# Designing an antibody Fv against the bacterial ribosomal silencing factor RsfS

Target, RsfS: MLSAARIAAEAALAKKAEDVVILDVRGLTSYADYFVLATGTSDRQVMAIADSIQEEMRKAGHRELGIEGYELGEWVLLDFGDVVAHVFDEETRRLYDIEGLWAEAPRISME

Starting Fv, numbered sequentially along each chain: VH: QVQLVQSGAEVKKPGASVKVSCKASGYTSFLPLFHWVRQAPGQGLEYMGWINSNNGDTNYAQKFQGRVTMTRDTSISTVYMEVRRLRSDDTAVYYCATLGPISHVWGQGTLVTVSS VL: DIVMTQSPSSLSASVGDRVTITCRASQNISIRLHWYQHEPGKAPKLLIYAASNLAGGVTSRFSGSGSGTDFTLTISTLQPEDFATYYCLQSYSQLYTFGGGTKVDIK

A model of the two together, with the target as the first chain:
């Protein structure tokens, strides 16, 4: 599933997402193997990043189980089962501090 | 998905304090902000503030600054809201809620009655 | 604080009526305005989020419109279960605020 997480992260980068991070949460939670975090600078860019992730994951055969928060463009959660993507605007990412919650999770480099 | 279950009704005397609990289940790892809202008899909904359960940060509406304290216990997925120096006009139903971009879930409410 | 001015404060209507409730924000809040239905003794129920999006499981008799400072909730054909109090909620600032509420009573 690391390859799926990298597909999601690269799809975010293709839409100029900032602060793209892959967190390895295996052994830390039962919800997923990897979290992918990305930041858009506007609600429209957040939505565009989310659209890109959905399309590229679908092309790669990774079925979407759910999507939440799309309409506000503040925080979009994309659930693919073993990979969960979070697309934020900058203010919301700082406010919710998901990375702080998972500070012990290894970060996987995108280079 | 997310469910919020609050502690039971309480009766208190003026000058006492009350601490209401709100236990979360479901995708609680992604829902760090817990909001508190109250409704006194015959009144509208009144926003009290929030606590971030991940880091313990709080933000209180000005009316409640100095009398309200929100805390958390992450080991049991529970947040607390305490009102000190209770007055009769603090009689209300108190709700916890997740009012974030990805969730709008409410607890069942906790009636707090302040009477002598 | 962002003040939400809701009108009317109450209204009487009959089953089948079209009901319109308005909410005005003291500053531009974009589309970060939500509508709730509330009966005392029950948890508030989300009807409309982000000004115009129908919440899951909510009947299409409810609709919302507006952006910026002026917002409207419409009930197209009032039903017996719609007699309740309605609130707008802004989520633009870190501290949210409710409108004063609109009680919809049976005529």

All structures and outcomes here are computed, and none has been confirmed by experiment.

## Round 1

Problem: If VH T28D+F30L, in CDR-H1, were the only change to the starting design, would predicted binding stay the same?

Solution: No, it would decrease. Neither design docks convincingly, so contacts cannot explain the drop. Both substitutions are discarded.

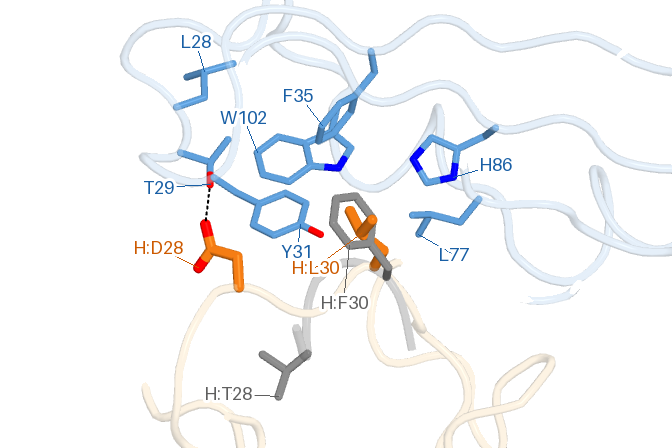
VH T28D+F30L near target Y31, F35 and W102, with old side chains gray, new ones orange and target residues blue. Here and below, any dashes link polar atoms that lie close in one sampled model; the text follows the consensus of the predictions, so the two can differ.

## Round 2

Problem: Is modelled binding preserved, improved or reduced by VH F30Y+P32I+N54S + VL R32L?

Solution: Reduced. These changes span CDR-H1, CDR-H2 and CDR-L1, but there is still no reliable placement to interpret. The starting design stays.

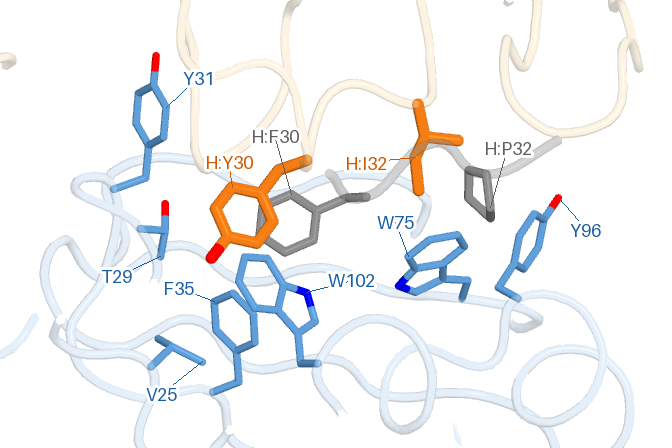
VH F30Y+P32I near target Y31, W75 and Y96.

## Round 3

Problem: Does VH Y27A reduce predicted affinity?

Solution: Yes, it seems to. CDR-H1 loses an aromatic ring, though with docking still uncertain, its partner is unknown. The tyrosine stays.

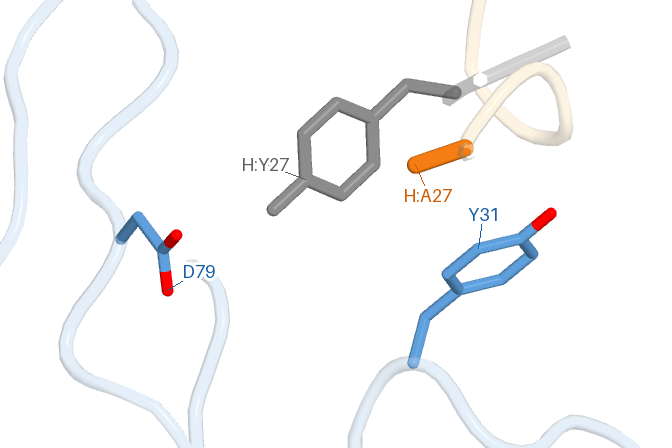
VH Y27A near target Y31 and D79.

## Round 4

Problem: Does VL R32K+N53S weaken predicted binding?

Solution: No, it strengthens it, and a credible complex emerges. In CDR-L1, VL K32 packs against target E74 and forms a salt bridge with it, while VL S53 in CDR-L2 only grazes target E71. The charge pair may anchor the Fv, but arginine is also positive and neither substitution is tested alone. Both are kept.

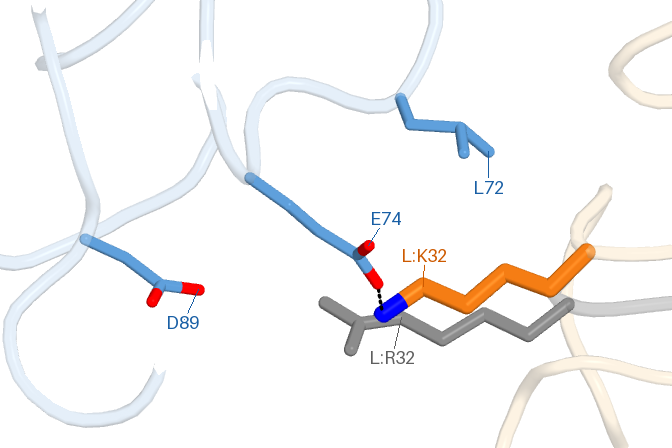
VL R32K beside target L72, E74 and D89.

## Round 5

Problem: Does VH P32L improve predicted recognition of the target?

Solution: Yes, recognition improves. The CDR-H1 proline hardly reaches target Y96, whereas leucine packs against target Y96 and I98. Its longer side chain probably buries more of this hydrophobic helical surface. It joins the best design so far.

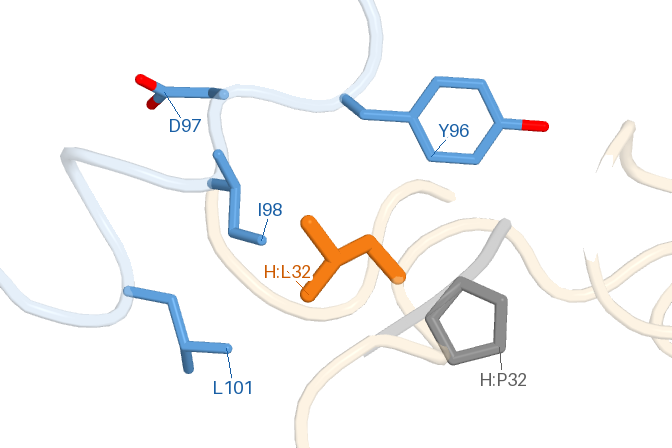
VH P32L beside target Y96, I98 and L101.

## Round 6

Problem: Is VH F30T+G100S a predicted upgrade over the best design so far?

Solution: No, it is a downgrade. VH F30 nestles among target F35, W75, L77, H86 and I98, while threonine merely brushes target L101. In CDR-H3, VH S100 gains packing on target Y96, but VH P101 loses it. In this setting the losses may outweigh the gain, and the pair is set aside.

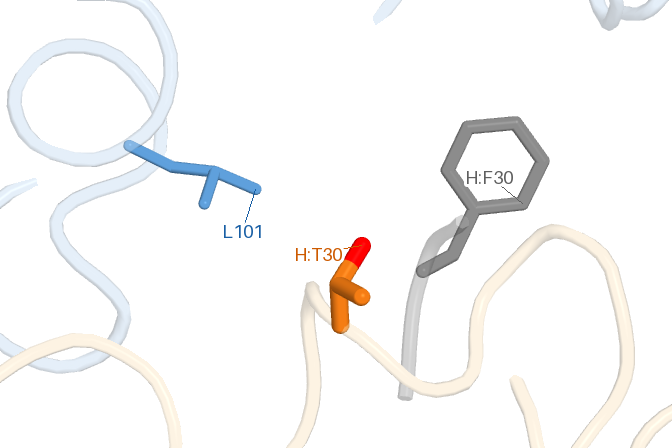
VH F30T near target L101, with the old binder laid onto the new pose.

## Round 7

Problem: With VH Y27M+P101D, would computed binding remain the same?

Solution: No, it would fall sharply. VH M27 gives up the tyrosine's packing on target Y31. VH D101 retains contact with target W75 and Y96 and hydrogen-bonds to the latter, but brings a negative charge close to target E74. Repulsion plausibly contributes, despite another new hydrogen bond from VH N55 to target D97. Neither substitution is kept.

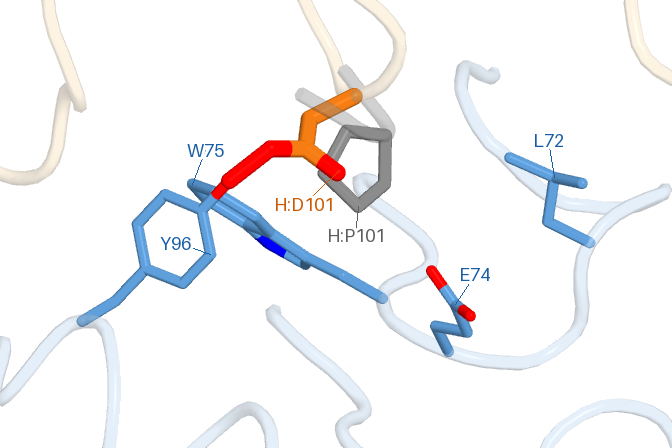
VH P101D beside target E74, W75 and Y96.

## Round 8

Problem: Does VH Y27K+T28I+F30Y+N54I preserve, improve or reduce predicted binding?

Solution: It reduces it. Contacts from VH 27 and 28 to target Y31 change little. VH Y30, however, leaves the phenylalanine's site for target L101, and VH I54 cannot make asparagine's hydrogen bond to the target D97 backbone. Either could matter, and all four are dropped.

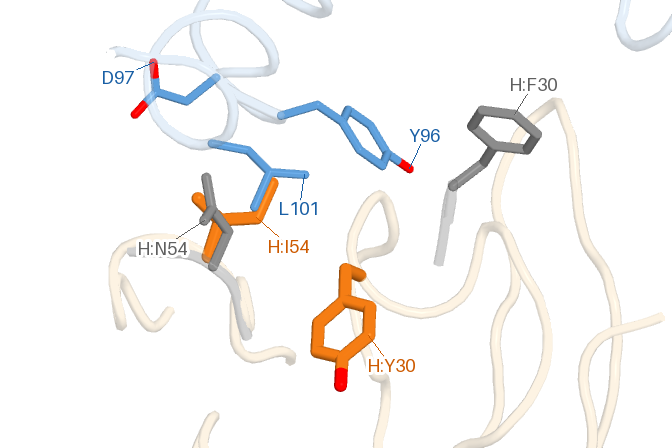
VH F30Y+N54I near target Y96, D97 and L101, with the old binder laid onto the new pose.

## Round 9

Problem: Does VH N54I + VL Q94H lower modelled affinity?

Solution: Yes, affinity seems to fall. VH I54 still packs on target L101, but the bond to the target D97 backbone disappears, as does that from VH N52 to the target Y96 backbone. In CDR-L3, VL H94 gains packing and a hydrogen bond with target E91, apparently too little to compensate. The pair is discarded.

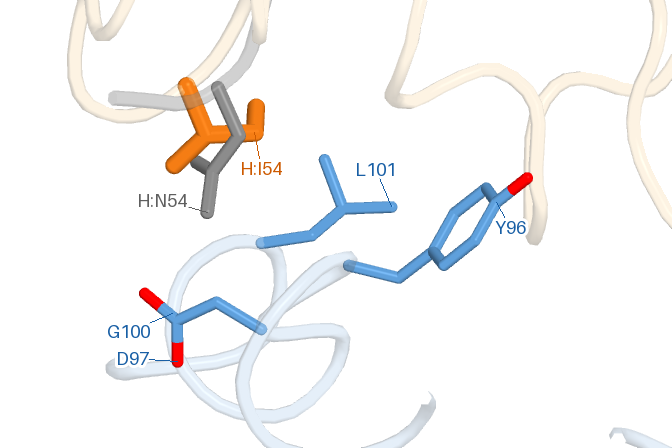
VH N54I beside target Y96, D97 and L101.

## Round 10

Problem: Does VH N52H + VL S93N weaken computed binding?

Solution: No, it strengthens it. In CDR-H2, VH N52 hydrogen-bonds to the backbone of target L95 and Y96. Histidine keeps the Y96 bond and adds packing on that residue, a dual role suited to a polar ring. VL 93 makes no lasting contact either way, so histidine is the likelier, though unproven, cause. Both carry forward.

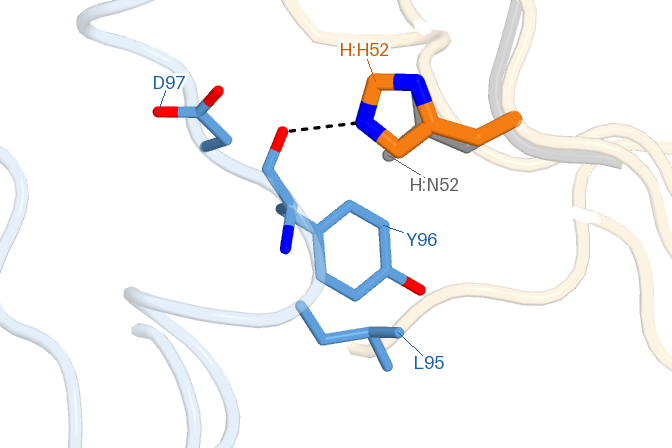
VH N52H beside target L95, Y96 and D97.

## Round 11

Problem: Does VH N54Y + VL Y49N confer better predicted recognition?

Solution: No, recognition is about the same. VH N54 now only packs on target L101, and tyrosine adds packing and a hydrogen bond to the backbone of target G100. Meanwhile, framework position VL 49 loses its hydrogen bond and packing with target E71. The effects may cancel, and neither is adopted.

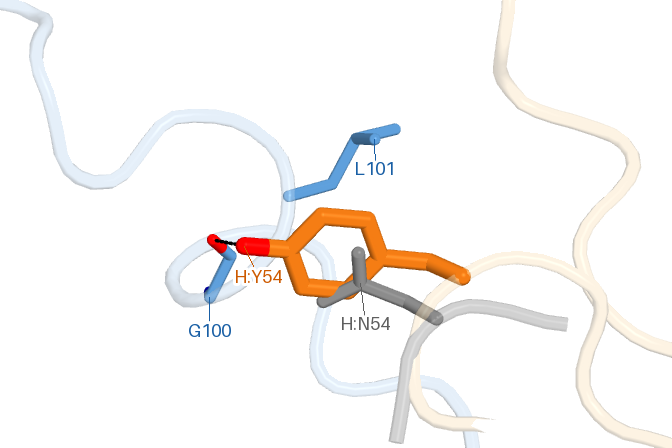
VH N54Y beside target G100 and L101.

## Round 12

Problem: Is VH F30T+L31V+G100S + VL Y96K an upgrade in modelled binding?

Solution: Yes, it is. VH S100 packs on target Y96, which glycine scarcely reaches, and VL Q94 settles against target L95. Yet VH T30 retains only target W75 of phenylalanine's partners, and VH L32 loses target I98. Neither VH 31 nor VL 96 makes steady contact before or after.

The contacts do not readily explain the gain. VH F30T+G100S loses in round 6, so its effect appears to depend on the surrounding sequence. All four are kept.

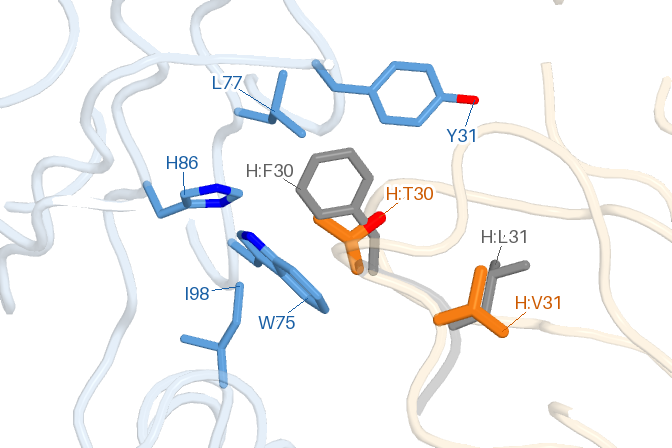
VH F30T+L31V near target Y31, W75 and I98.

## Round 13

Problem: If VL S53V were the only difference from the best design so far, would predicted binding hold steady?

Solution: Yes, roughly. Valine packs on target E71, which serine only skims, but VL Y49 loses its own packing there. One contact seems to replace another, and serine stays.

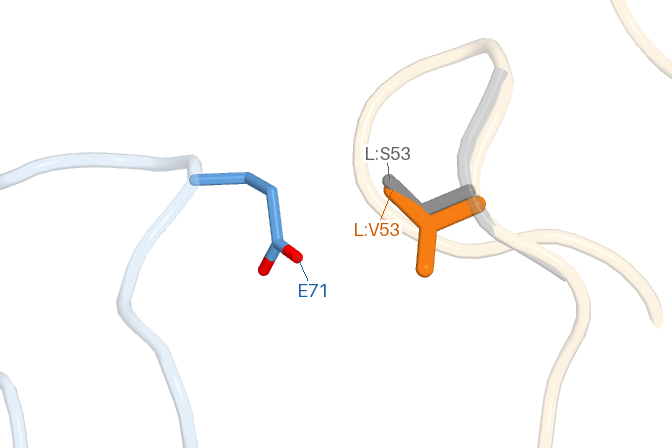
VL S53V beside target E71.

## Round 14

Problem: Is computed binding preserved, improved or reduced after VH Y27G+N55Y+P101F + VL I31S?

Solution: Greatly reduced, and the Fv no longer docks reliably. Beforehand, VH Y27 packs on target Y31, VH P101 on target E74, W75 and Y96, and VL I31 on target L72, while VH N55 has no stable partner. Disturbing three contact sites together may be too much. All four are rejected.

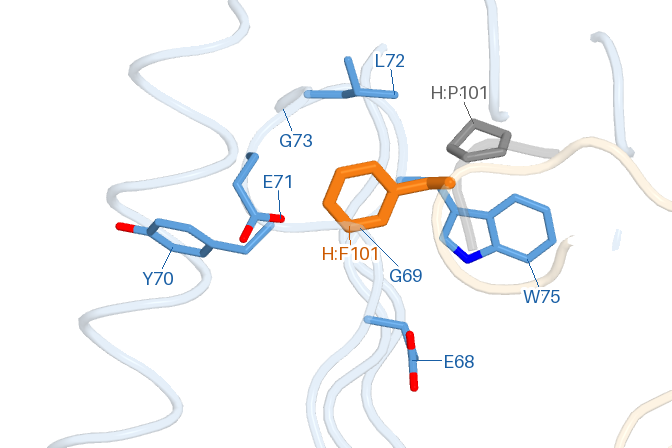
VH P101F near target E71, L72 and W75, with the variant laid onto the earlier pose.

## Round 15

Problem: Does VH L33I+P101G reduce expected affinity?

Solution: Yes, it seems to drop steeply. VH I33 keeps leucine's contacts with target L95 and Y96, but VH G101 abandons target E74, W75 and Y96, only brushing target G69 and L72. VH S100 also loses target Y96, and other contacts reshuffle. Proline probably supplies both packing and a rigid CDR-H3 shape, though it is never changed alone. The pair is dropped.

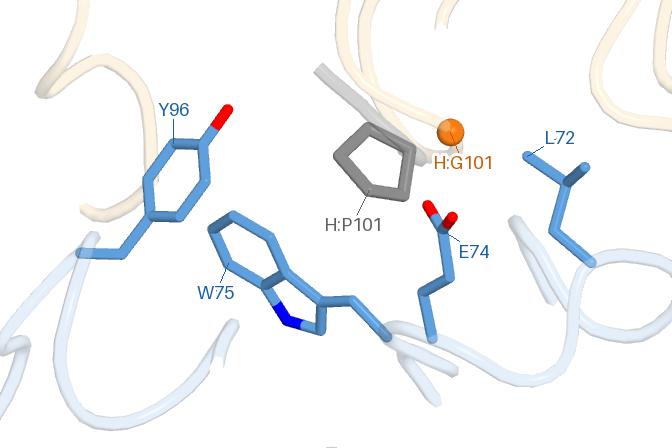
VH P101G beside target L72, E74, W75 and Y96.

## Round 16

Problem: Does VH S29D+L33Y weaken predicted binding?

Solution: Yes, severely, leaving no trustworthy complex. VH S29 packs on target W102 and bonds to it through its own backbone, while VH L33 rests on target L95 and Y96. Added charge or bulk could disrupt these sites. Neither substitution is kept.

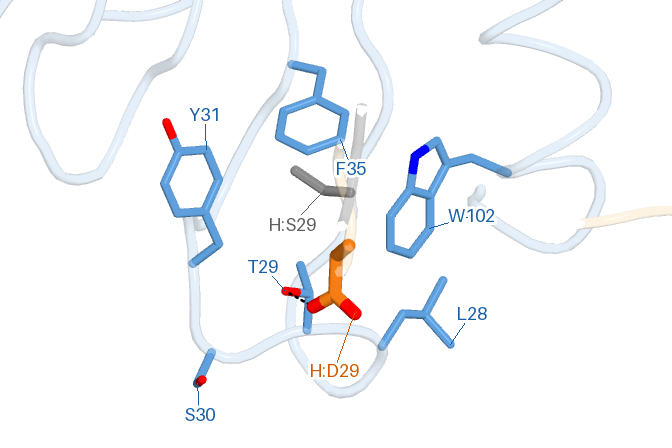
VH S29D near target Y31, F35 and W102.

## What the predictions favor

The best design comes from round 12 and carries VH F30T+L31V+P32L+N52H+G100S + VL R32K+N53S+S93N+Y96K. It docks confidently, with far better predicted binding than the start.

Final sequence: VH: QVQLVQSGAEVKKPGASVKVSCKASGYTSTVLLFHWVRQAPGQGLEYMGWIHSNNGDTNYAQKFQGRVTMTRDTSISTVYMEVRRLRSDDTAVYYCATLSPISHVWGQGTLVTVSS VL: DIVMTQSPSSLSASVGDRVTITCRASQNISIKLHWYQHEPGKAPKLLIYAASSLAGGVTSRFSGSGSGTDFTLTISTLQPEDFATYYCLQSYNQLKTFGGGTKVDIK

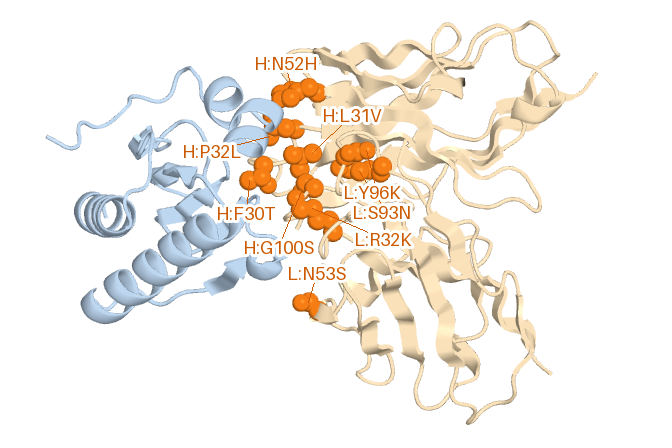
The final complex, with the target pale blue, the binder pale orange and side chains that differ from the start as orange spheres.

The predictions favor surrounding target Y96 and its helical neighbours L95 and L101. This takes leucines at VH 32 and 33, tryptophan at VH 50, a ring that both packs and hydrogen-bonds at VH 52, and a small serine at VH 100. At VH 54, asparagine can reach the target backbone, while both isoleucine variants fare worse.

VH P101 and I102 provide nonpolar cover for target W75. VH Y27 packs on target Y31, and the small VH S29 meets target W102. On the acidic side, VL K32 pairs with target E74, while VL I31, Y49 and A50 cover target L72.

The predictions disfavor negative charge near target E74 and loss of VH Y27. Every variant replacing VH P101 or L33 fares far worse, though always alongside other substitutions. Extra contacts alone are no guide: the smaller threonine at VH 30 appears in both a losing and a winning combination.